# Mutating a minibinder against an Oxalobacter lysozyme inhibitor domain

The target is a C-type lysozyme inhibitor domain-containing protein from Oxalobacter.

Target sequence: MKRLFLLLVLPLAACSTPDSNDISQNLLPLPPNAVSYQCDSGNRIIATYPTTETAEIRYQQETIPMQIAISASGARYVGDGLVWWTKGQDGTLFKAVNGNETGDLIERCTEVLK

Starting binder: SFSEDEIAEALADFLDEFGRRMKLFYQNELEKNGGKVDPEVIRKAFYRGLDTRLRFFLKALAS

Computed backbone of the complex, before any changes:
């Protein structure tokens, strides 16, 4: 008479209970020795430095490989049309312009201390 | 152009940032190798990283 199958379709929409095992809203675990940044926009940046000349940042669910570039202050990394500039506990994300020059500001961030 | 004081502060910032990255590199090597570090790996990373970053730093000061 009545088909119970139609009632079982509802679980597809409710399978996302965040309280069951919240590894985080991030889909990937933090890499070892990652540096976490909190940005003024509310976004986060997770940085790793696989070599002394490279960086890899996780920003808005993308992982962006970057290379060290010319700077007279701090450390400036370029990749994927972006500039990641660190100085002490501060990190600033910019748009890259004219090749790898520093363009418009995207994010101002501060390291989250462990 | 940069003043002597500005160059000295820029050099301090350069060394601080390089030191921060060397610390992370060392910690990562410890983790990868079960709490042991090959001194030659650290030495190579130090000189390669310093050489690259110092050349960029000096180039920026000259521009």
């Amino acid at each position: 008479m009545k088909r119970l199958f139609l009632l079982l379709v509802l679980p597809l929409a409710a399978c996302s209970t965040p309280d069951s095992n919240d590894i985080s809203q991030n889909l990937l675990p933090l890499p070892p020795n990652a540096v976490s940044y909190q940005c003024d926009s509310g976004n986060r940046i997770i940085a790793t430095y696989p070599t002394t000349e490279t960086a890899e940042i996780r920003y808005q669910q993308e992982t962006i490989p970057m290379q060290i570039a010319i700077s007279a202050s701090g450390a400036r990394y370029v990749g994927d049309g972006l500039v990641w500039w660190t100085k002490g506990q501060d990190g600033t994300l910019f748009k890259a312009v004219n090749g790898n020059e520093t363009g418009d500001l995207i994010e101002r961030c501060t390291e989250v201390l462990k | 152009s940069f003043s002597e004081d500005e160059i000295a502060e820029a050099l301090a910032d350069f060394l601080d940032e390089f030191g921060r990255r060397m610390k992370l590199f060392y910690q990562n090597e410890l983790e990868k190798n079960g709490g042991k570090v090959d001194p030659e790996v650290i030495r190579k990373a130090f000189y390669r990283g310093l050489d690259t970053r110092l050349r960029f730093f000096l180039k920026a000061l000259a521009s």

All structures and binding changes here are computed predictions, not experimental observations.

Step 1. With Phe14 to Met and Phe57 to Leu, the binder may well bind more tightly, and this variant becomes the current lead. Position 14, on the first helix, has no steady target contact before or after. On the second helix, Leu57 rests on target Ala72 as the phenylalanine does. Elsewhere, binder Phe18 picks up target Thr52, and binder Asn28 hydrogen-bonds to target Asn33. A small resettling of the helices could explain the gain, but neither mutation can be credited alone.

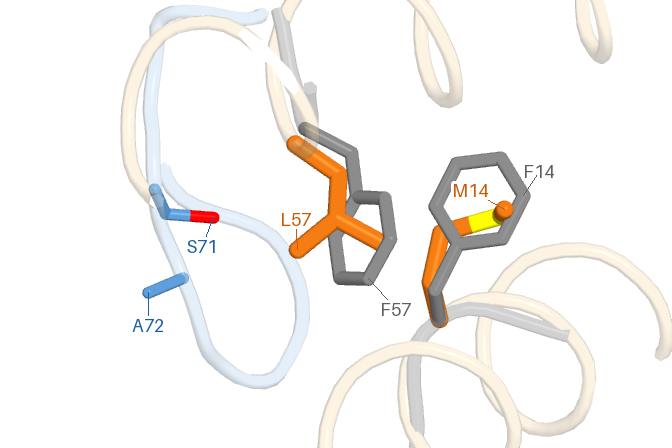
Phe14 to Met and Phe57 to Leu near target Ser71 and Ala72, with the old binder laid onto the new pose, old side chains gray, new ones orange and target residues blue. In every panel, a dashed line is a polar contact in that particular model; the text goes by what most predictions agree on, which may be fewer bonds.

Step 2. Arg21 to Phe is predicted to lower affinity, and we drop it. This first-helix arginine lies against target Tyr49 and hydrogen-bonds to Tyr77 and Thr86 on the target's strands. Phenylalanine touches target Tyr49, Thr51 and Thr52 but has nothing to offer a hydroxyl as a hydrogen-bond donor. Its packing apparently cannot replace the polar contacts.

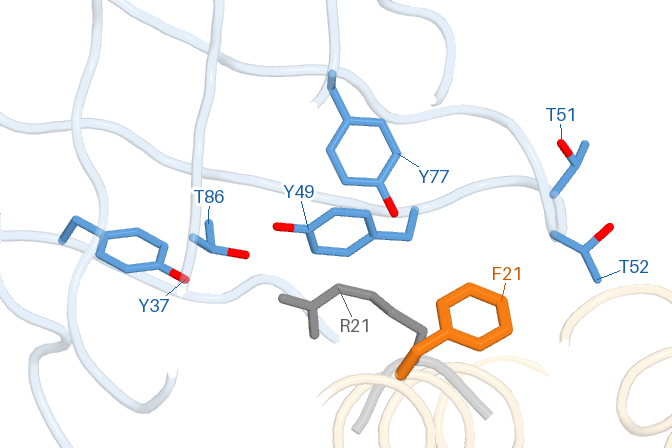
Arg21 to Phe among target Tyr49, Thr51, Thr52, Tyr77 and Thr86.

Step 3. Between the current lead and the Leu24 to Ile variant, the better predicted binder is the variant, which takes over. Both isomers sit against target Tyr49, and binder Gln27 now reaches target Asn33. Branching closer to the backbone may fit this spot more snugly, though the contacts change little.

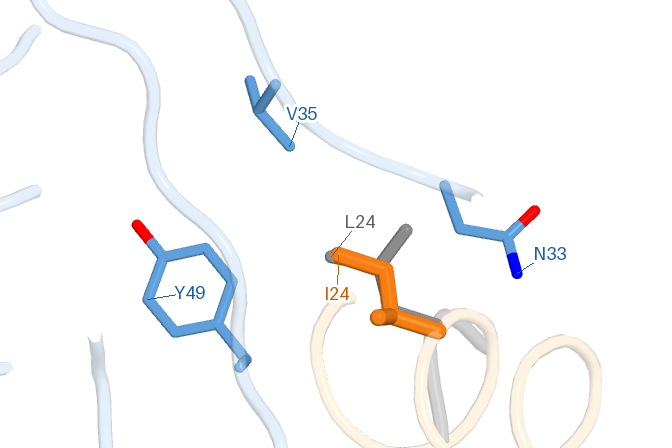
Leu24 to Ile beside target Asn33, Val35 and Tyr49.

Step 4. Our model estimates that Arg48 to Asp leaves binding about the same, so the current lead stays. The second-helix arginine forms a salt bridge with target Glu53, which the short aspartate hardly reaches. That even a charge reversal is tolerated suggests this pairing contributes little, perhaps because water competes for it.

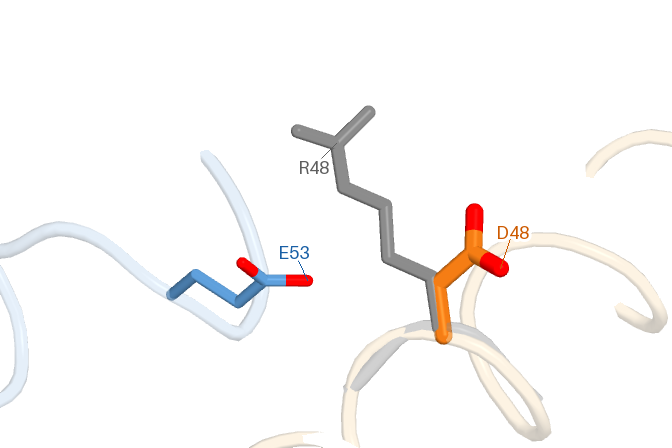
Arg48 to Asp opposite target Glu53.

Step 5. Upon mutation of Phe56 to Tyr, the complex is expected to form about as readily, and we keep the phenylalanine. Either ring covers target Ile68, Ala69 and Ile70, a hydrophobic stretch running from a strand into a loop. The added hydroxyl finds no partner, and binder Arg53 slips off target Ile68 at no evident cost.

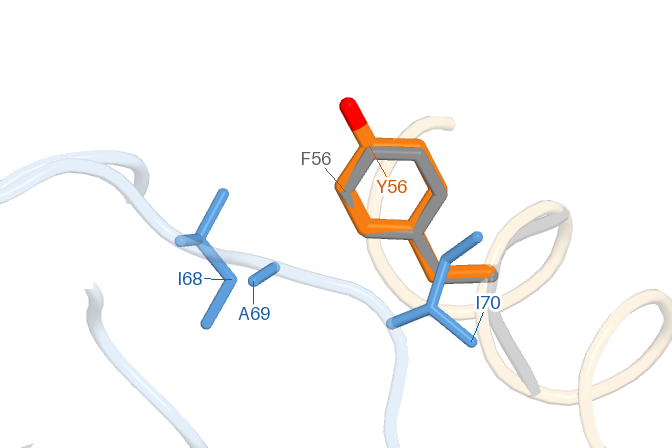
Phe56 to Tyr over target Ile68, Ala69 and Ile70.

Step 6. With Glu17 to Tyr, predicted binding is far weaker, and the glutamate stays. It lies against target Gly74, Ala75, Thr86 and Lys87, hydrogen-bonding to Thr86 and to the backbone of Lys87 and Gly88. Tyrosine keeps the packing and backbone bonds but loses the bond to Thr86, while binder Asp13 loses its salt bridge to target Lys87. The site probably prefers a compact carboxylate to a bulky neutral ring.

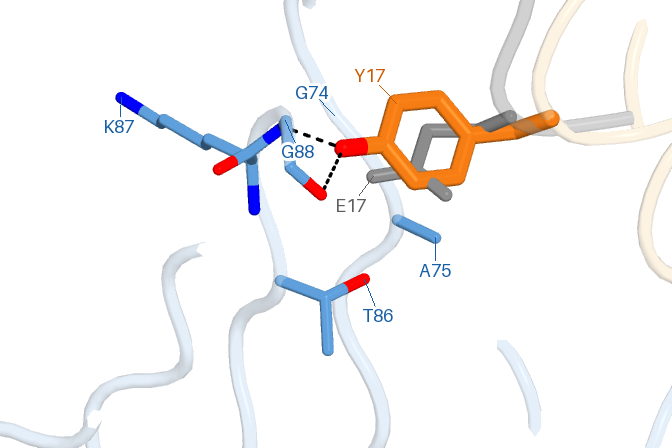
Glu17 to Tyr against target Gly74, Ala75, Thr86, Lys87 and Gly88.

Step 7. The variant with binder Thr52 to Gln and Phe56 to Gln is predicted to have lower affinity and is set aside. Gln52 touches target Glu53 and Ile68 but lacks the threonine's hydrogen bond to Glu53. Gln56 still meets target Ala69 and Ile70, trading packing on Ile68 for a bond to its backbone. Either the lost hydrogen bond or the poorer hydrophobic cover could be responsible.

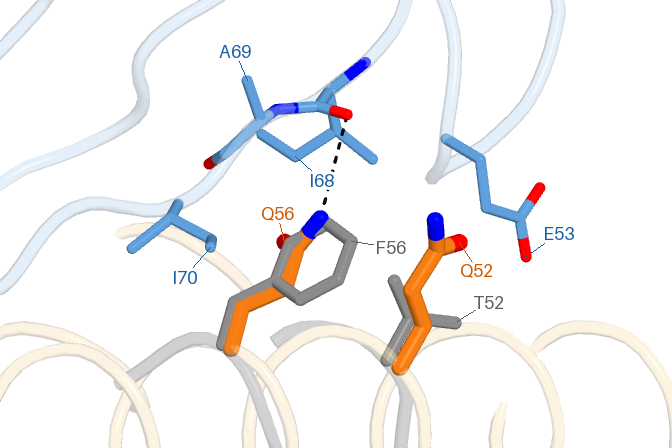
Binder Thr52 to Gln and Phe56 to Gln near target Glu53, Ile68, Ala69 and Ile70.

Step 8. Neither the current lead nor the Glu9 to Asp variant is the clearly better binder in the prediction, so we keep Glu9. Neither acid has a lasting contact with the target. Binder Glu17 loses its packing against target Thr86, apparently harmlessly.

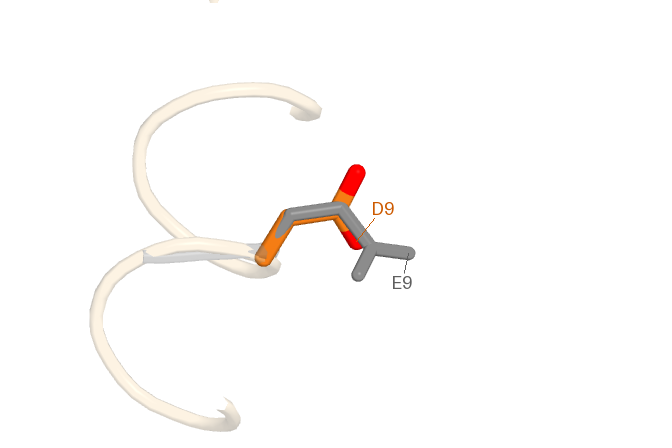
Glu9 to Asp, with no target residue close enough to draw.

Step 9. Our model estimates that Phe56 to Asp with Leu61 to Asn greatly diminishes binding, and both are discarded. Asp56 retains only target Ile70 from the ring's hydrophobic patch, and binder Leu57 comes away from target Ala72. Asn61 gains a bond to the Ala72 backbone, where leucine has no steady contact. A charge against nonpolar surface is a plausible culprit, although this pair cannot establish that.

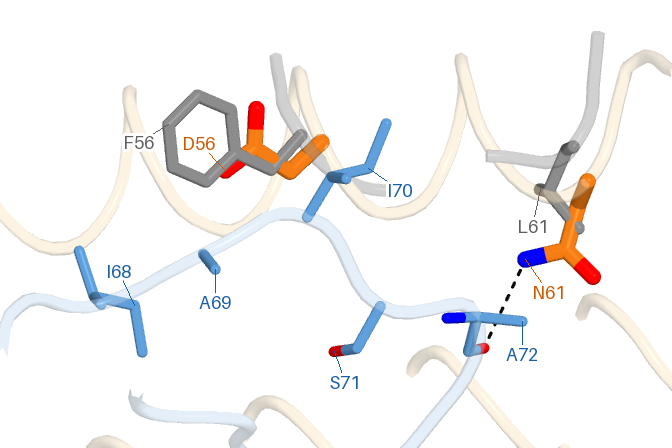
Phe56 to Asp and Leu61 to Asn along target Ile68 to Ala72.

Step 10. Upon mutation of binder Thr52 to Arg, the complex is expected to form less readily, and the current lead stands. One might expect a salt bridge with target Glu53, but the arginine lies on target Ile68 instead, giving up the threonine's packing and hydrogen bond. As with glutamine, a longer side chain seems poorly placed to bond with Glu53.

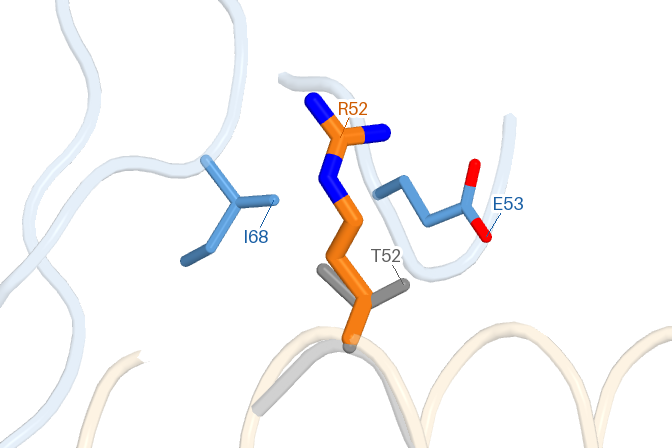
Binder Thr52 to Arg near target Glu53 and Ile68.

Step 11. With Lys59 to Thr, the binder may well bind much as before, and we do not adopt it. The lysine leans on target Ile70, which threonine only grazes. This contact near the end of the second helix looks dispensable.

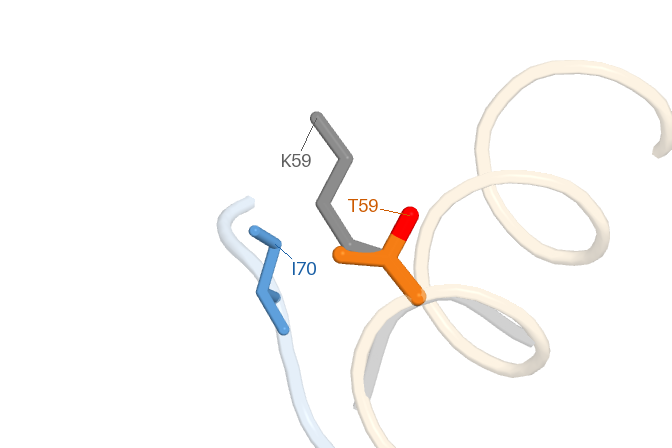
Lys59 to Thr beside target Ile70.

Step 12. Asn28 to Ser is predicted to lower affinity, so asparagine stays. Its amide bridges target Asn33 and the backbone of target Tyr49 through hydrogen bonds. Serine makes neither bond, presumably because it is too short, and binder Gln27 also loses touch with target Asn33.

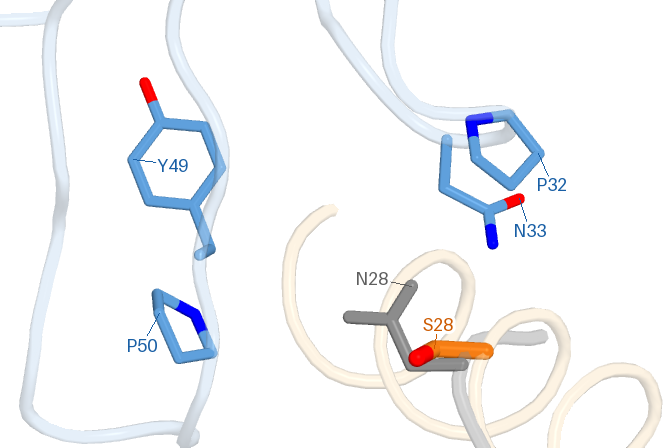
Asn28 to Ser near target Pro32, Asn33, Tyr49 and Pro50.

Step 13. Of the current lead and the variant with Phe25 to Arg and Arg53 to Thr, the lead is by far the better predicted binder and is retained. In the lead, Phe25 covers target Thr51 and Thr52, while Arg53 touches target Ile68 and hydrogen-bonds to target Tyr77 and the Thr52 backbone. The variant cannot be placed reliably on the target, so we cannot read its contacts or apportion the loss.

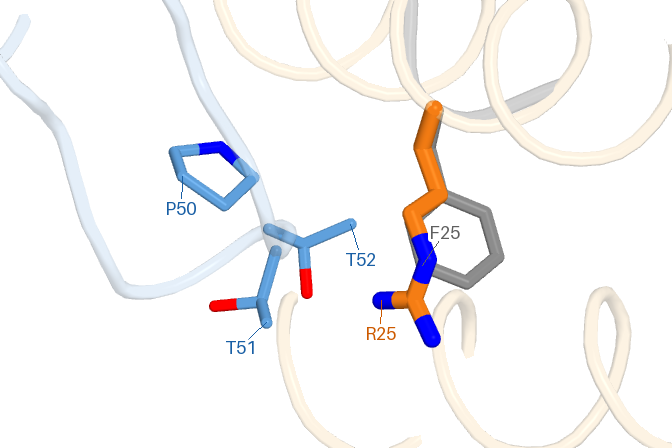
Phe25 to Arg near target Pro50, Thr51 and Thr52, with the variant laid onto the earlier design's pose.

Step 14. Our model estimates that Arg21 to Thr with Ile24 to Tyr sharply reduces binding, and neither goes forward. Thr21 touches target Thr52 but makes none of the arginine's bonds to target Tyr49, Tyr77 and Thr86. Tyr24 keeps target Tyr49, adds Val35 and hydrogen-bonds to Glu111. Given step 2, I suspect the missing arginine, though the tyrosine's own effect is unresolved.

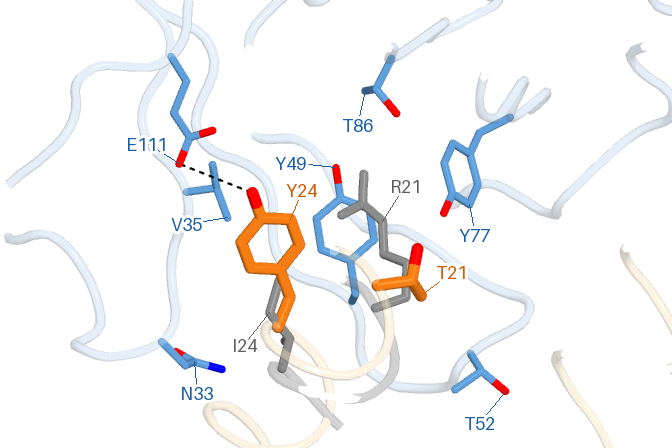
Arg21 to Thr and Ile24 to Tyr among target Val35, Tyr49, Thr52, Tyr77, Thr86 and Glu111.

Step 15. Upon mutation of Leu57 to Phe, the complex is expected to form more readily, and this becomes the current lead. The restored ring sits on target Ala72, as leucine does. Binder Ala10 now joins it there, and binder Asp13 swaps its salt bridge with target Lys87 for a hydrogen bond to target Ser73. The larger residue may seat this loop better. It also hints that Met14 was the useful mutation in step 1, although position 24 has changed since.

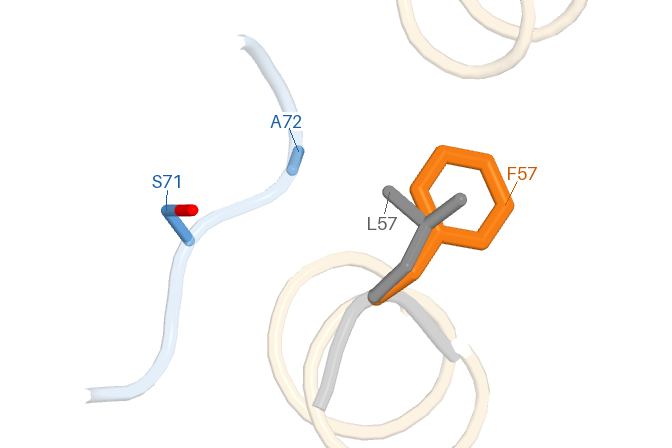
Leu57 to Phe beside target Ser71 and Ala72.

Step 16. With Arg21 to Asn and Phe56 to Met, the binder is predicted to bind far less tightly, and we keep neither. Asn21 only brushes the target and loses the arginine's hydrogen bonds, so polarity without reach seems insufficient. Met56 holds target Ala69 and Ile70 but lets go of Ile68. Both helices give something up, and either could contribute.

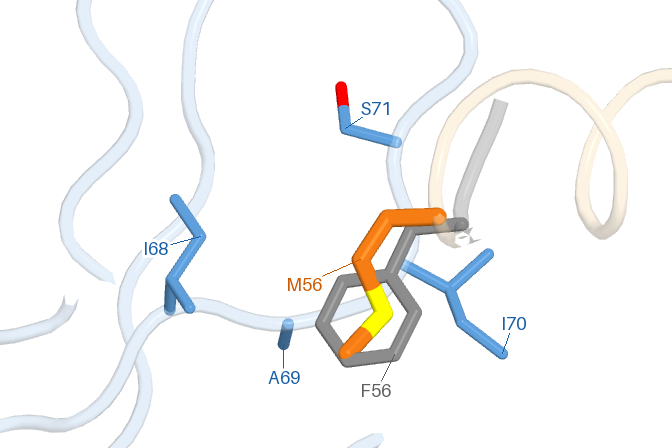
Phe56 to Met over target Ile68, Ala69, Ile70 and Ser71.

Step 17. Arg21 to Gly is predicted to lower affinity greatly and is rejected. The packing on target Tyr49 disappears, along with the bonds to target Tyr49, Tyr77 and Thr86. Binder Arg53 picks up Tyr77, evidently without compensating. This single mutation supports the importance of Arg21, though glycine may also loosen the helix.

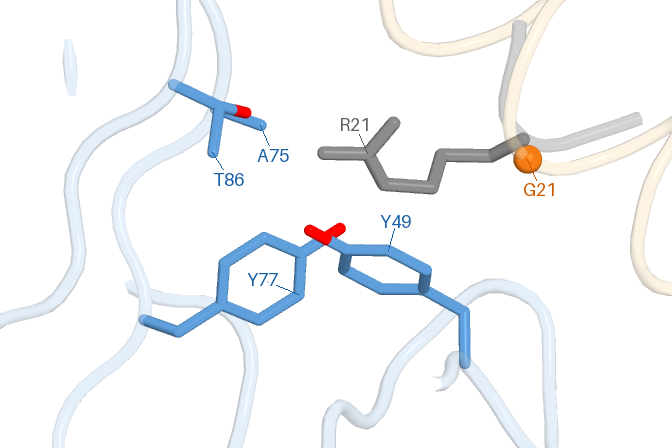
Arg21 to Gly facing target Tyr49, Ala75, Tyr77 and Thr86.

Step 18. Between the current lead and the variant with Ile24 to Val and Phe25 to Tyr, the prediction strongly favors the lead, which stays. Val24 still touches target Tyr49, and Tyr25 keeps the phenylalanine's contact with target Thr52 while adding Thr51. These contacts do not explain so large a loss.

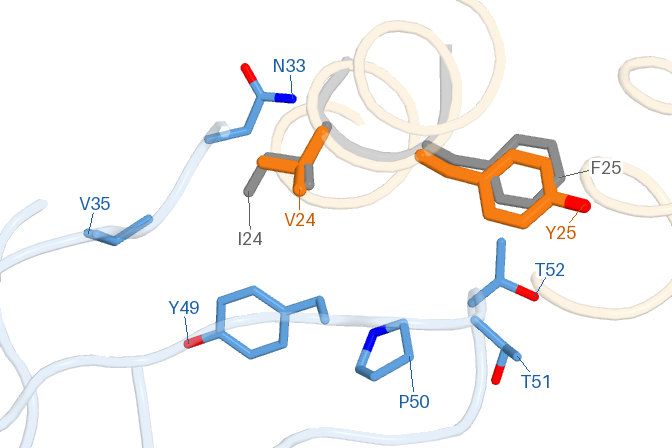
Ile24 to Val and Phe25 to Tyr near target Val35, Tyr49, Thr51 and Thr52.

Step 19. Our model estimates that Ile24 to Val with Arg53 to His diminishes binding, and the current lead is unchanged. Val24 again meets target Tyr49. His53 preserves the bond to the target's Thr52 backbone and adds packing on Ile68, while binder Ala10 leaves target Ala72. Valine is shared with step 18, so its smaller size may matter, but it is never tested alone.

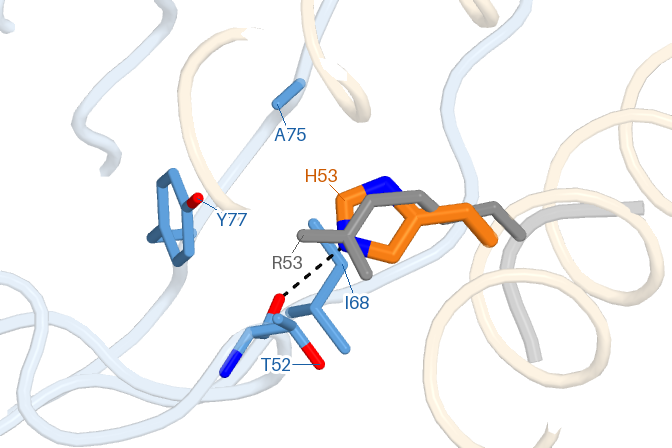
Arg53 to His among target Thr52, Ile68, Ala75 and Tyr77.

The best design is the one from step 15. It differs from the start only by Phe14 to Met and Leu24 to Ile, yet is predicted to bind far better, with a confidently modelled interface.

Final binder: SFSEDEIAEALADMLDEFGRRMKIFYQNELEKNGGKVDPEVIRKAFYRGLDTRLRFFLKALAS

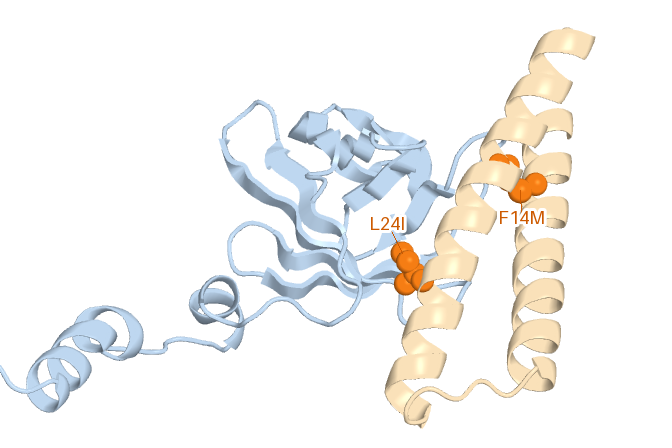
The final complex, with the target pale blue, the binder pale orange and the changed side chains, Met14 and Ile24, as orange spheres.

For this target, the predictions favor a polar core on the binder's first helix: Glu17 bonding to target Thr86 and the nearby backbone, and Arg21 reaching target Tyr49, Tyr77 and Thr86. Further along, they favor isoleucine at 24 against target Tyr49 and an amide at 28 for target Asn33. On the second helix, they favor a small threonine at 52 beside target Glu53, an aromatic ring at 56 over target Ile68 to Ile70, and phenylalanine at 57 on target Ala72. Met14, Phe25 and Arg53 are worth keeping, though none is changed in isolation. Binder positions 9, 48 and 59 tolerate the substitutions tried. The predictions argue against replacing Arg21, putting a bulky ring at 17, shortening Asn28 or lengthening binder Thr52, and, less certainly, against valine at 24 or a nonaromatic polar residue at 56.